# Nanobody against a PilZ domain-containing protein: working through the side-chain changes

How do you grip a surface that is greasy in the middle and charged around the edge? Nonpolar side chains must cover the center without stranding charges, while acidic and basic groups at the rim need suitable partners. That is the problem here. The target is a PilZ domain-containing protein from Planctomycetota (the sequence may be one domain of it), and the binder is a nanobody. All structures and outcomes below are computed estimates, not measurements, and only experiments could confirm them.

Target: MTTHDETVHGTGFISSTLSISGGSPLDGSATLFQLDGERFGEMHSLVELAISDQALEGRTAAPLSAGAAVSLGFEAPGTPARHGEVVKCDPCGEGWRIGIRLADAA

Starting nanobody: QVQLVESGGGLVQAGGSLRLSCAASRSTSTITIMGWYRQAPGKQRELVADINIQGITDYADSVKGRFTIARDNAKNTAYLQMNSLKPEDTAVYYCNADDLENLEEDLWGQGTQVTVSS

Predicted structure:
């Protein structure tokens, strides 16, 4: 049980799937594949994930280009693959904090 | 529309302690990572500590073992406990947060002065 539920003390969050508004932690990593630009085909692992219907945040070892189109596969069960665009890439410790705006699920 | 409200700075003797607080103004927003950066006169702003929604922390080497970051997700509030303070910790400390609903905007507090005298 890695997500919040209605019984978690100090929070009011509904136990969630990817379809609820708002953000939640997501167990496991994601594999990011770059879909455009001169870095097309690069694959990166994202860890320390937080996800909502519209966005994903995580951490990578290498920087990503703002504006890059990406596809994402998730280790977490029941989490379908998504497409998105990198919108944030900031230094964070020995890696990079990555924000991705997610496209609607097809 | 989300604002970060900072408190807890001040003047302290070397070896003393301070506790900083940072609260997000909207209870409905989804804050994923919260933390502090600091900037001393004539220096670049540097990360001090941050903590994500899962409770995973990251610290600058210069503060490891002396500073502790914690968060209360229900209140969207982070706390920085600063122990064994040194004169080189003197800086303006800025709270920073990401809002997953609006990742393109960085959220920054106004900054709080911490001054450590010898």

Numbering simply runs along each chain as shown. On the target, Ala50, Ile51, Ala55 and Leu56 form the greasy center. Glu57, Lys88, Arg97 and Arg101 supply charge, and a loop from Ser21 to Leu26 borders the site. In the starting model, the binder's CDR3 does most of the work: Leu100 covers the center, while Asp98 forms salt bridges with target Lys88 and Arg97. CDR1 and CDR2 reach the loop and nearby strands.

## Step 1: p.Ser29Ala/p.Asp58Asn

Ser29, in CDR1, has no lasting contact with the target. Asp58, in CDR2, sits at the edge, lightly touching target Arg59, Cys92 and Gly93. One change removes a hydroxyl, the other a negative charge.

The pair scores above the starting design and becomes the working design. Asn58 still grazes Cys92 and Gly93, and Ala29 remains out of contact. These small differences don't explain the gain.

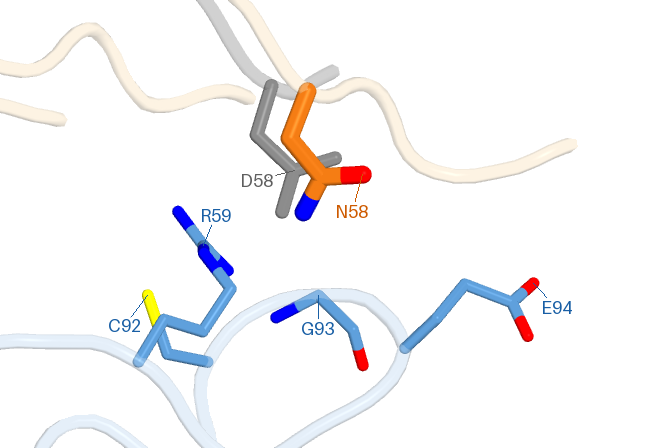
Close-up of p.Asp58Asn, old side chain gray and new one orange, with target Arg59, Cys92, Gly93 and Glu94 in blue. Each close-up shows one of several predicted models, with close polar atoms joined by dashes; a bond that most other predictions lack is treated as absent in the text.

## Step 2: p.Thr30Ser/p.Ile53Gly

Thr30 in CDR1 touches target Gly23 and hydrogen-bonds to its backbone. Ile53 in CDR2 rests against target Pro25. Serine keeps the hydroxyl; glycine has no side chain at all.

This pair is predicted to destabilize the complex, so the working design stays. The model doesn't place the new residues reliably. Losing the greasy contact with Pro25 may contribute, but the two changes can't be separated.

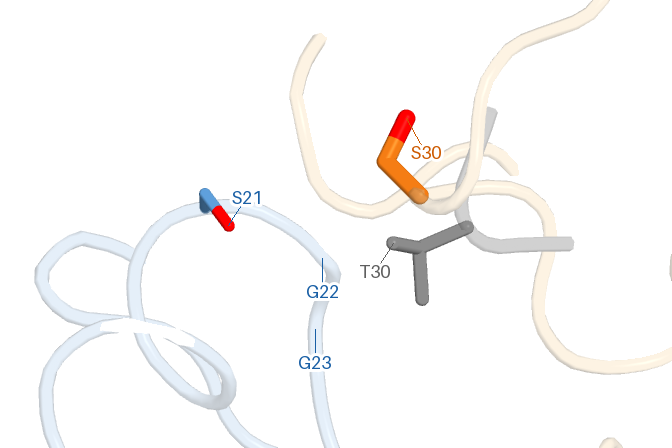
Close-up of p.Thr30Ser with target Ser21, Gly22 and Gly23.

## Step 3: p.Asp106Glu

Asp106, late in CDR3, forms a salt bridge with target Lys88 but also lies near the like-charged Asp90. Glutamate keeps the charge on a longer side chain.

Predicted affinity is essentially unchanged, and the change is not carried forward. Glu106 shows no lasting contact with the target, so the original salt bridge probably adds little overall, perhaps because Asp90 offsets it.

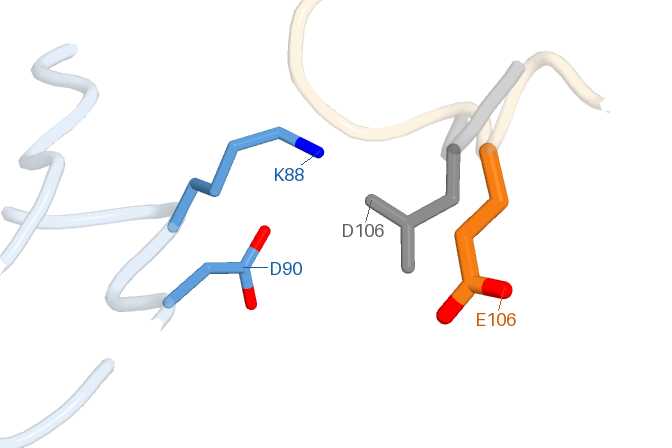
Close-up of p.Asp106Glu with target Lys88 and Asp90.

## Step 4: p.Ile33Trp

Ile33 in CDR1 lies against target Arg97. Tryptophan offers a much larger, aromatic surface in the same place.

The change is computed to be strongly favorable, and Trp33 joins the working design. It still contacts Arg97, where a broad aromatic face plausibly suits the cationic side chain better than isoleucine does. Elsewhere, Ile53 gains contact with target Ala50, while Asn96 loses its hydrogen bond to Arg97 and Asp106 its salt bridge with Lys88.

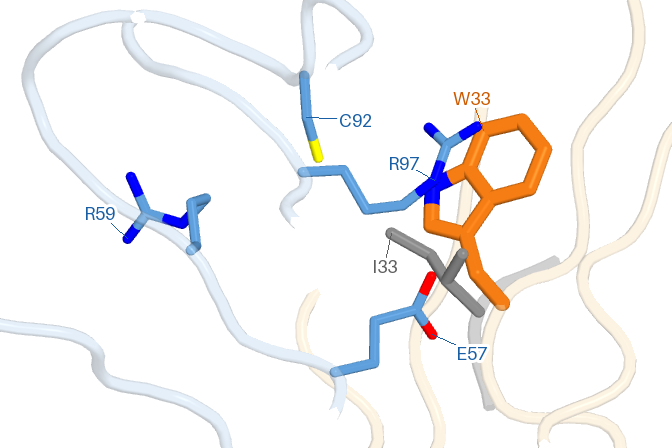
Close-up of p.Ile33Trp with target Glu57, Arg59, Cys92 and Arg97.

## Step 5: p.Thr32Val/p.Asn58Asp

Thr32 in CDR1 touches target Ala50 and hydrogen-bonds to Glu57. Asn58 in CDR2 touches Gly93. The first change gives up a hydroxyl for a methyl group; the second restores the original aspartate.

Together they score above the working design and replace it. Val32 lies against Ala50 and Glu57, Asp58 forms a salt bridge with target Arg59, and framework Leu47 now meets Cys92, though Ile53 leaves Ala50. A greasier residue beside Ala50 is one plausible reason, but this step alone can't divide the credit.

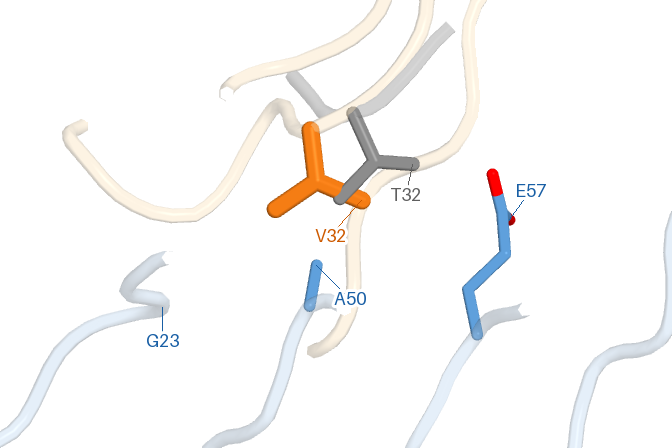
Close-up of p.Thr32Val with target Gly23, Ala50 and Glu57.

## Step 6: p.Asp98Pro

Asp98 in CDR3 holds salt bridges with target Lys88 and Arg97, despite sitting close to the like-charged Glu57. Proline is uncharged and stiffens the backbone.

Predicted affinity falls sharply, and Asp98 stays. The model gives no trustworthy position for Pro98. The likeliest cost is the lost negative charge between two basic residues.

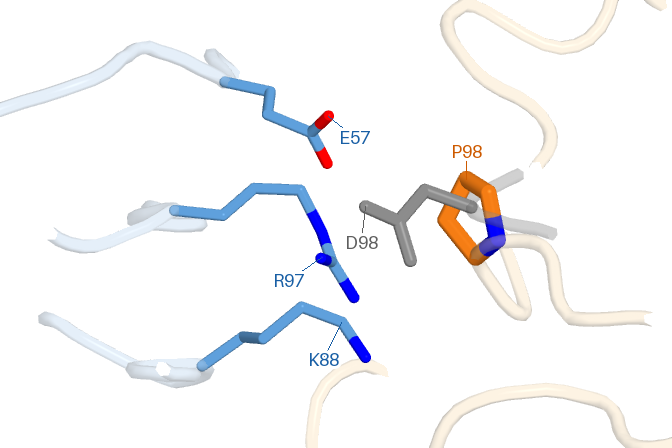
Close-up of p.Asp98Pro, the variant laid onto the earlier design's pose, with target Glu57, Lys88 and Arg97.

## Step 7: p.Asp50Glu/p.Leu103Thr

Asp50 in CDR2 lightly meets target Arg59 and Cys92. Leu103 in CDR3 covers Val87 and Gly99. One change lengthens an acid; the other swaps a greasy side chain for a smaller, more polar one.

The pair scores far below the working design, which is kept. Neither new residue is placed dependably. Threonine's poorer match to Val87 may matter, but the longer acid could be at fault too.

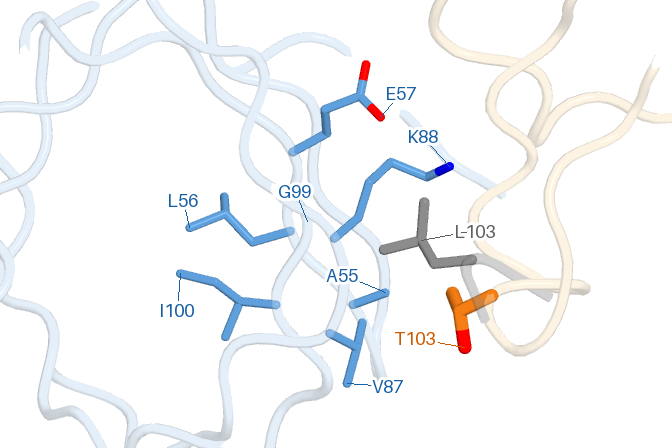
Close-up of p.Leu103Thr, the variant laid onto the earlier design's pose, with target Ala55, Leu56, Glu57, Val87, Lys88, Gly99 and Ile100.

## Step 8: p.Asp98His/p.Leu100Phe

Asp98 again brings its salt bridges to Lys88 and Arg97. Leu100 covers target Ala50, Ile51, Ser52, Ala55 and Leu56. Histidine drops the negative charge, and phenylalanine puts a bulkier ring in leucine's place.

This combination is computed to be highly unfavorable and goes no further. Its contacts can't be read with confidence. Losing the acid next to two basic residues is a likely factor, though phenylalanine's share is unknown.

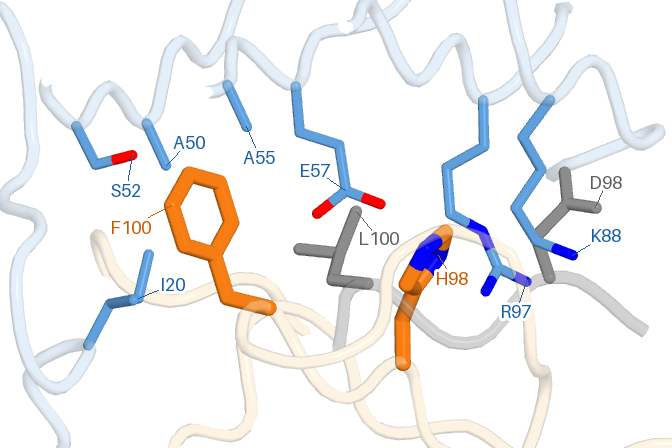
Close-up of p.Asp98His/p.Leu100Phe with target Ile20, Ala50, Ser52, Ala55, Glu57, Lys88 and Arg97.

## Step 9: p.Val32His/p.Trp33Asp

Val32 lies against target Ala50 and Glu57, and its neighbor Trp33 against Arg97. Both nonpolar side chains become polar, although Asp33 could in principle attract Arg97.

The pair is predicted to destabilize the complex severely, so Val32 and Trp33 remain. No reliable new contacts emerge. The simplest inference is that one possible charge attraction doesn't repay the loss of so much nonpolar surface.

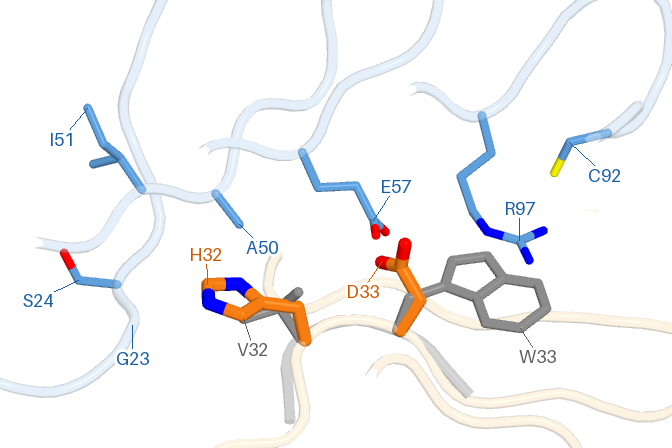
Close-up of p.Val32His/p.Trp33Asp, the variant laid onto the earlier design's pose, with target Gly23, Ser24, Ala50, Ile51, Glu57, Cys92 and Arg97.

## Step 10: p.Val32Thr

This change reverses half of step 5. Val32 touches target Ala50 and Glu57; threonine has a similar size but carries a hydroxyl.

It scores below the working design, so valine stays. Thr32 regains a hydrogen bond to Glu57 and keeps touching Ala50, yet Leu47 loses Cys92 and Asp98 now also sits near the like-charged Asp90. Tested alone, valine is predicted to beat threonine here, probably because a nonpolar side chain suits this spot better.

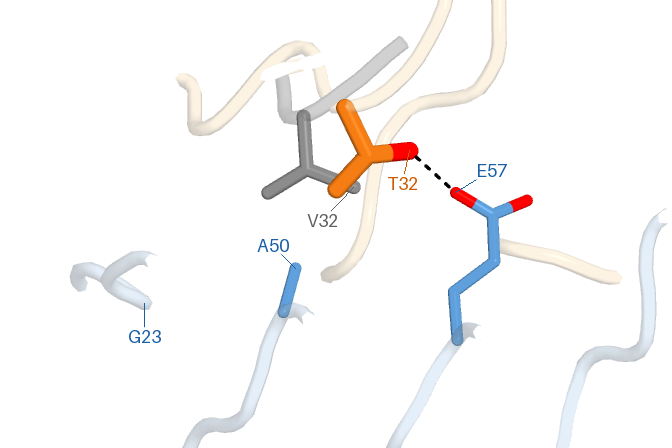
Close-up of p.Val32Thr with target Gly23, Ala50 and Glu57.

## Step 11: p.Asn96Gln/p.Asp98Gly

Asn96 in CDR3 only grazes target Arg97, while Asp98 forms the salt bridges with Lys88 and Arg97. Glutamine lengthens the first side chain; glycine deletes the second.

Predicted affinity drops by a wide margin, and neither change is kept. Gln96 still only grazes Arg97, and Gly98 holds nothing. The interface rearranges: Asp50 forms a salt bridge with Arg97, Trp33 touches Glu57 and Glu101 hydrogen-bonds to Ser52, but Asp58 loses Arg59, Leu47 loses Cys92 and Leu100 loses Ala50. The new contacts apparently don't make up for the missing acid.

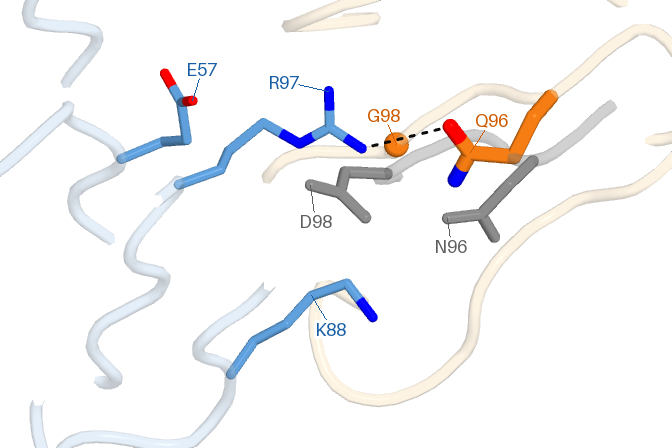
Close-up of p.Asn96Gln/p.Asp98Gly with target Glu57, Lys88 and Arg97.

## Step 12: p.Ile56Arg

Ile56 in CDR2 rests against target Glu48, an odd match for a greasy side chain. Arginine brings the opposite charge.

Even so, the change scores level with the working design and is not adopted. Arg56 does form a salt bridge with Glu48, while Leu47 loses Cys92. The gain in charge pairing may be offset by the cost of stripping water from both groups.

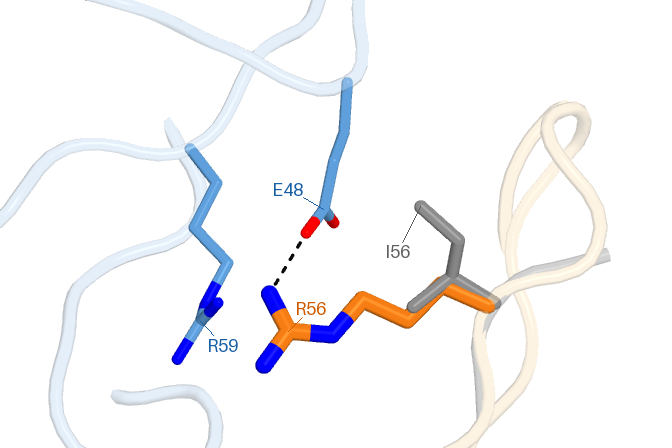
Close-up of p.Ile56Arg, the old binder laid onto the new pose, with target Glu48 and Arg59.

## Step 13: p.Leu100Arg/p.Leu103Val

Leu100 covers the greasy center, from Ala50 to Leu56, and Leu103 meets target Val87 and Gly99. The changes put a charge at the first position and a shorter nonpolar side chain at the second.

The pair is computed to be very unfavorable, leaving the working design in place. The new side chains have no dependable placement. A charged arginine facing nonpolar residues is a likely problem, but valine's effect isn't isolated.

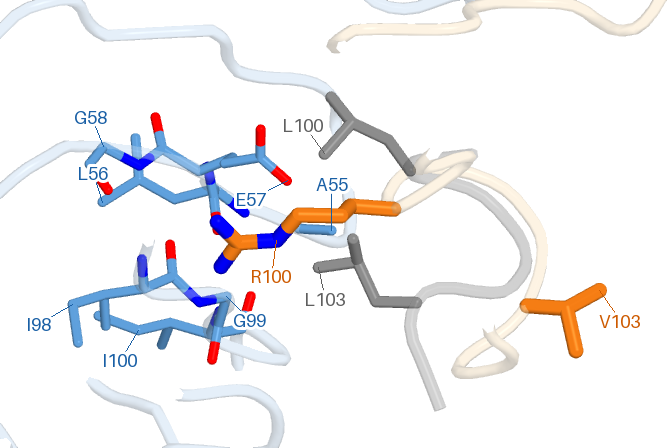
Close-up of p.Leu100Arg/p.Leu103Val, the variant laid onto the earlier design's pose, with target Ala55, Leu56, Glu57, Gly58, Ile98, Gly99 and Ile100.

## Step 14: p.Leu100Val/p.Leu103Phe

The same two leucines change again, and both stay nonpolar. Position 100 gets smaller, and position 103 gets larger and aromatic.

The complex is predicted to be less stable, and the leucines stay. Val100 keeps only Ala55, while Phe103 spreads over Ala55, Leu56, Glu57, Val87, Gly99 and Ile100. More contact at 103 evidently doesn't rescue the pair, perhaps because valine is too short to cover the center.

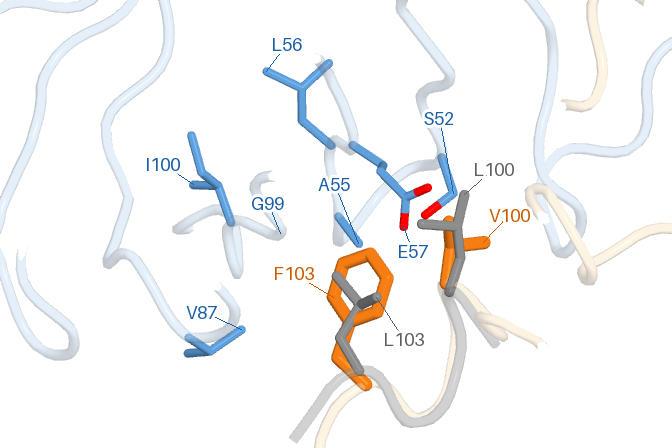
Close-up of p.Leu100Val/p.Leu103Phe with target Ser52, Ala55, Leu56, Glu57, Val87, Gly99 and Ile100.

## Step 15: p.Trp33Ile/p.Ile53Arg

Trp33 lies against target Arg97, and Ile53 against Ser24 and Pro25. One change restores the starting isoleucine; the other puts a charge beside the loop.

The result scores far below the working design, and both originals stay. The new contacts are too uncertain to interpret. Losing the aromatic surface at 33 fits step 4, though arginine at 53 may also hurt.

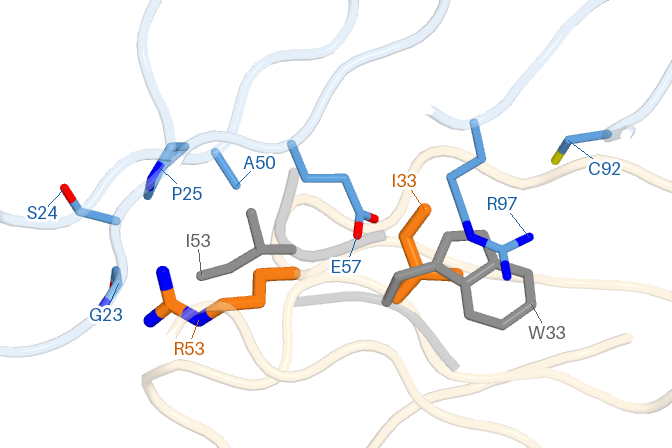
Close-up of p.Trp33Ile/p.Ile53Arg, the variant laid onto the earlier design's pose, with target Gly23, Ser24, Pro25, Ala50, Glu57, Cys92 and Arg97.

## Step 16: p.Glu101Lys/p.Leu103Tyr

Glu101 in CDR3 lightly touches target Ser21, and Leu103 covers Val87 and Gly99. Lysine reverses a charge; tyrosine adds bulk and a hydroxyl.

Predicted affinity falls steeply, and the pair is dropped. The model can't settle where either residue goes. Tyrosine may be too large or too polar for leucine's place, but the charge reversal is an equally open explanation.

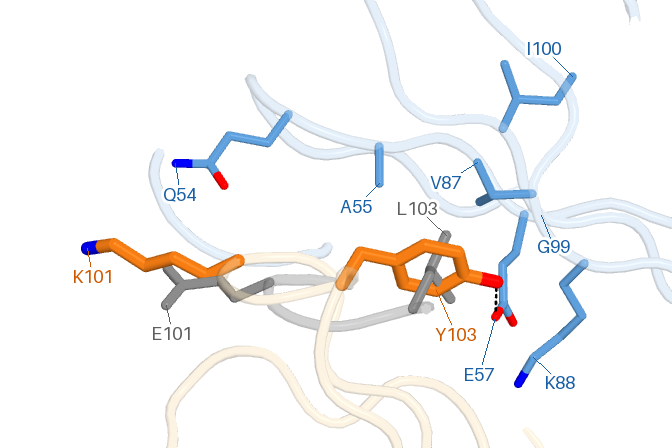
Close-up of p.Glu101Lys/p.Leu103Tyr with target Gln54, Ala55, Glu57, Val87, Lys88, Gly99 and Ile100.

## The best design, and what this target wants

The best design overall is the one reached at step 5. It differs from the start by p.Ser29Ala, p.Thr32Val and p.Ile33Trp, with Asp58 back in place. It is predicted to bind far better than the start, with moderate confidence in the modelled interface.

Final nanobody: QVQLVESGGGLVQAGGSLRLSCAASRSTATIVWMGWYRQAPGKQRELVADINIQGITDYADSVKGRFTIARDNAKNTAYLQMNSLKPEDTAVYYCNADDLENLEEDLWGQGTQVTVSS

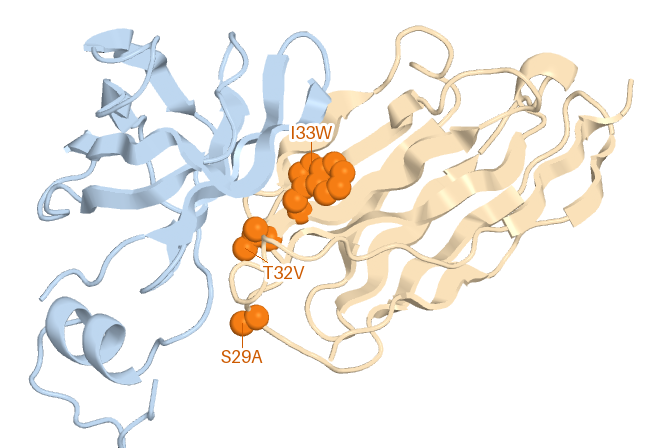
The whole final complex, target pale blue and binder pale orange, with side chains that differ from the start as orange spheres.

The predictions favor a large aromatic residue at binder position 33, against target Arg97; tryptophan's advantage over isoleucine is the clearest single gain. At position 32 they favor a compact nonpolar side chain beside Ala50, and valine beats threonine even though threonine adds a hydrogen bond.

Position 98 calls for an acid between Lys88 and Arg97. Proline alone is heavily penalized, and histidine and glycine also do badly, though each came with a partner change. Leucine looks best at 100, over the greasy center, and at 103, near Val87 and Gly99. Every replacement tried at either position lowers the prediction, but always as part of a pair, so this lesson is less certain. The same caution applies to keeping Ile53 near Pro25.

The rim looks more forgiving. Changing Asp106 to glutamate or Ile56 to arginine makes little difference, and position 58 is unsettled, since both asparagine and aspartate appear in improved pairs. The things to avoid, on these predictions, are losing the acid at 98, putting polar groups at 32 and 33, and trading good nonpolar cover for one extra hydrogen bond or salt bridge.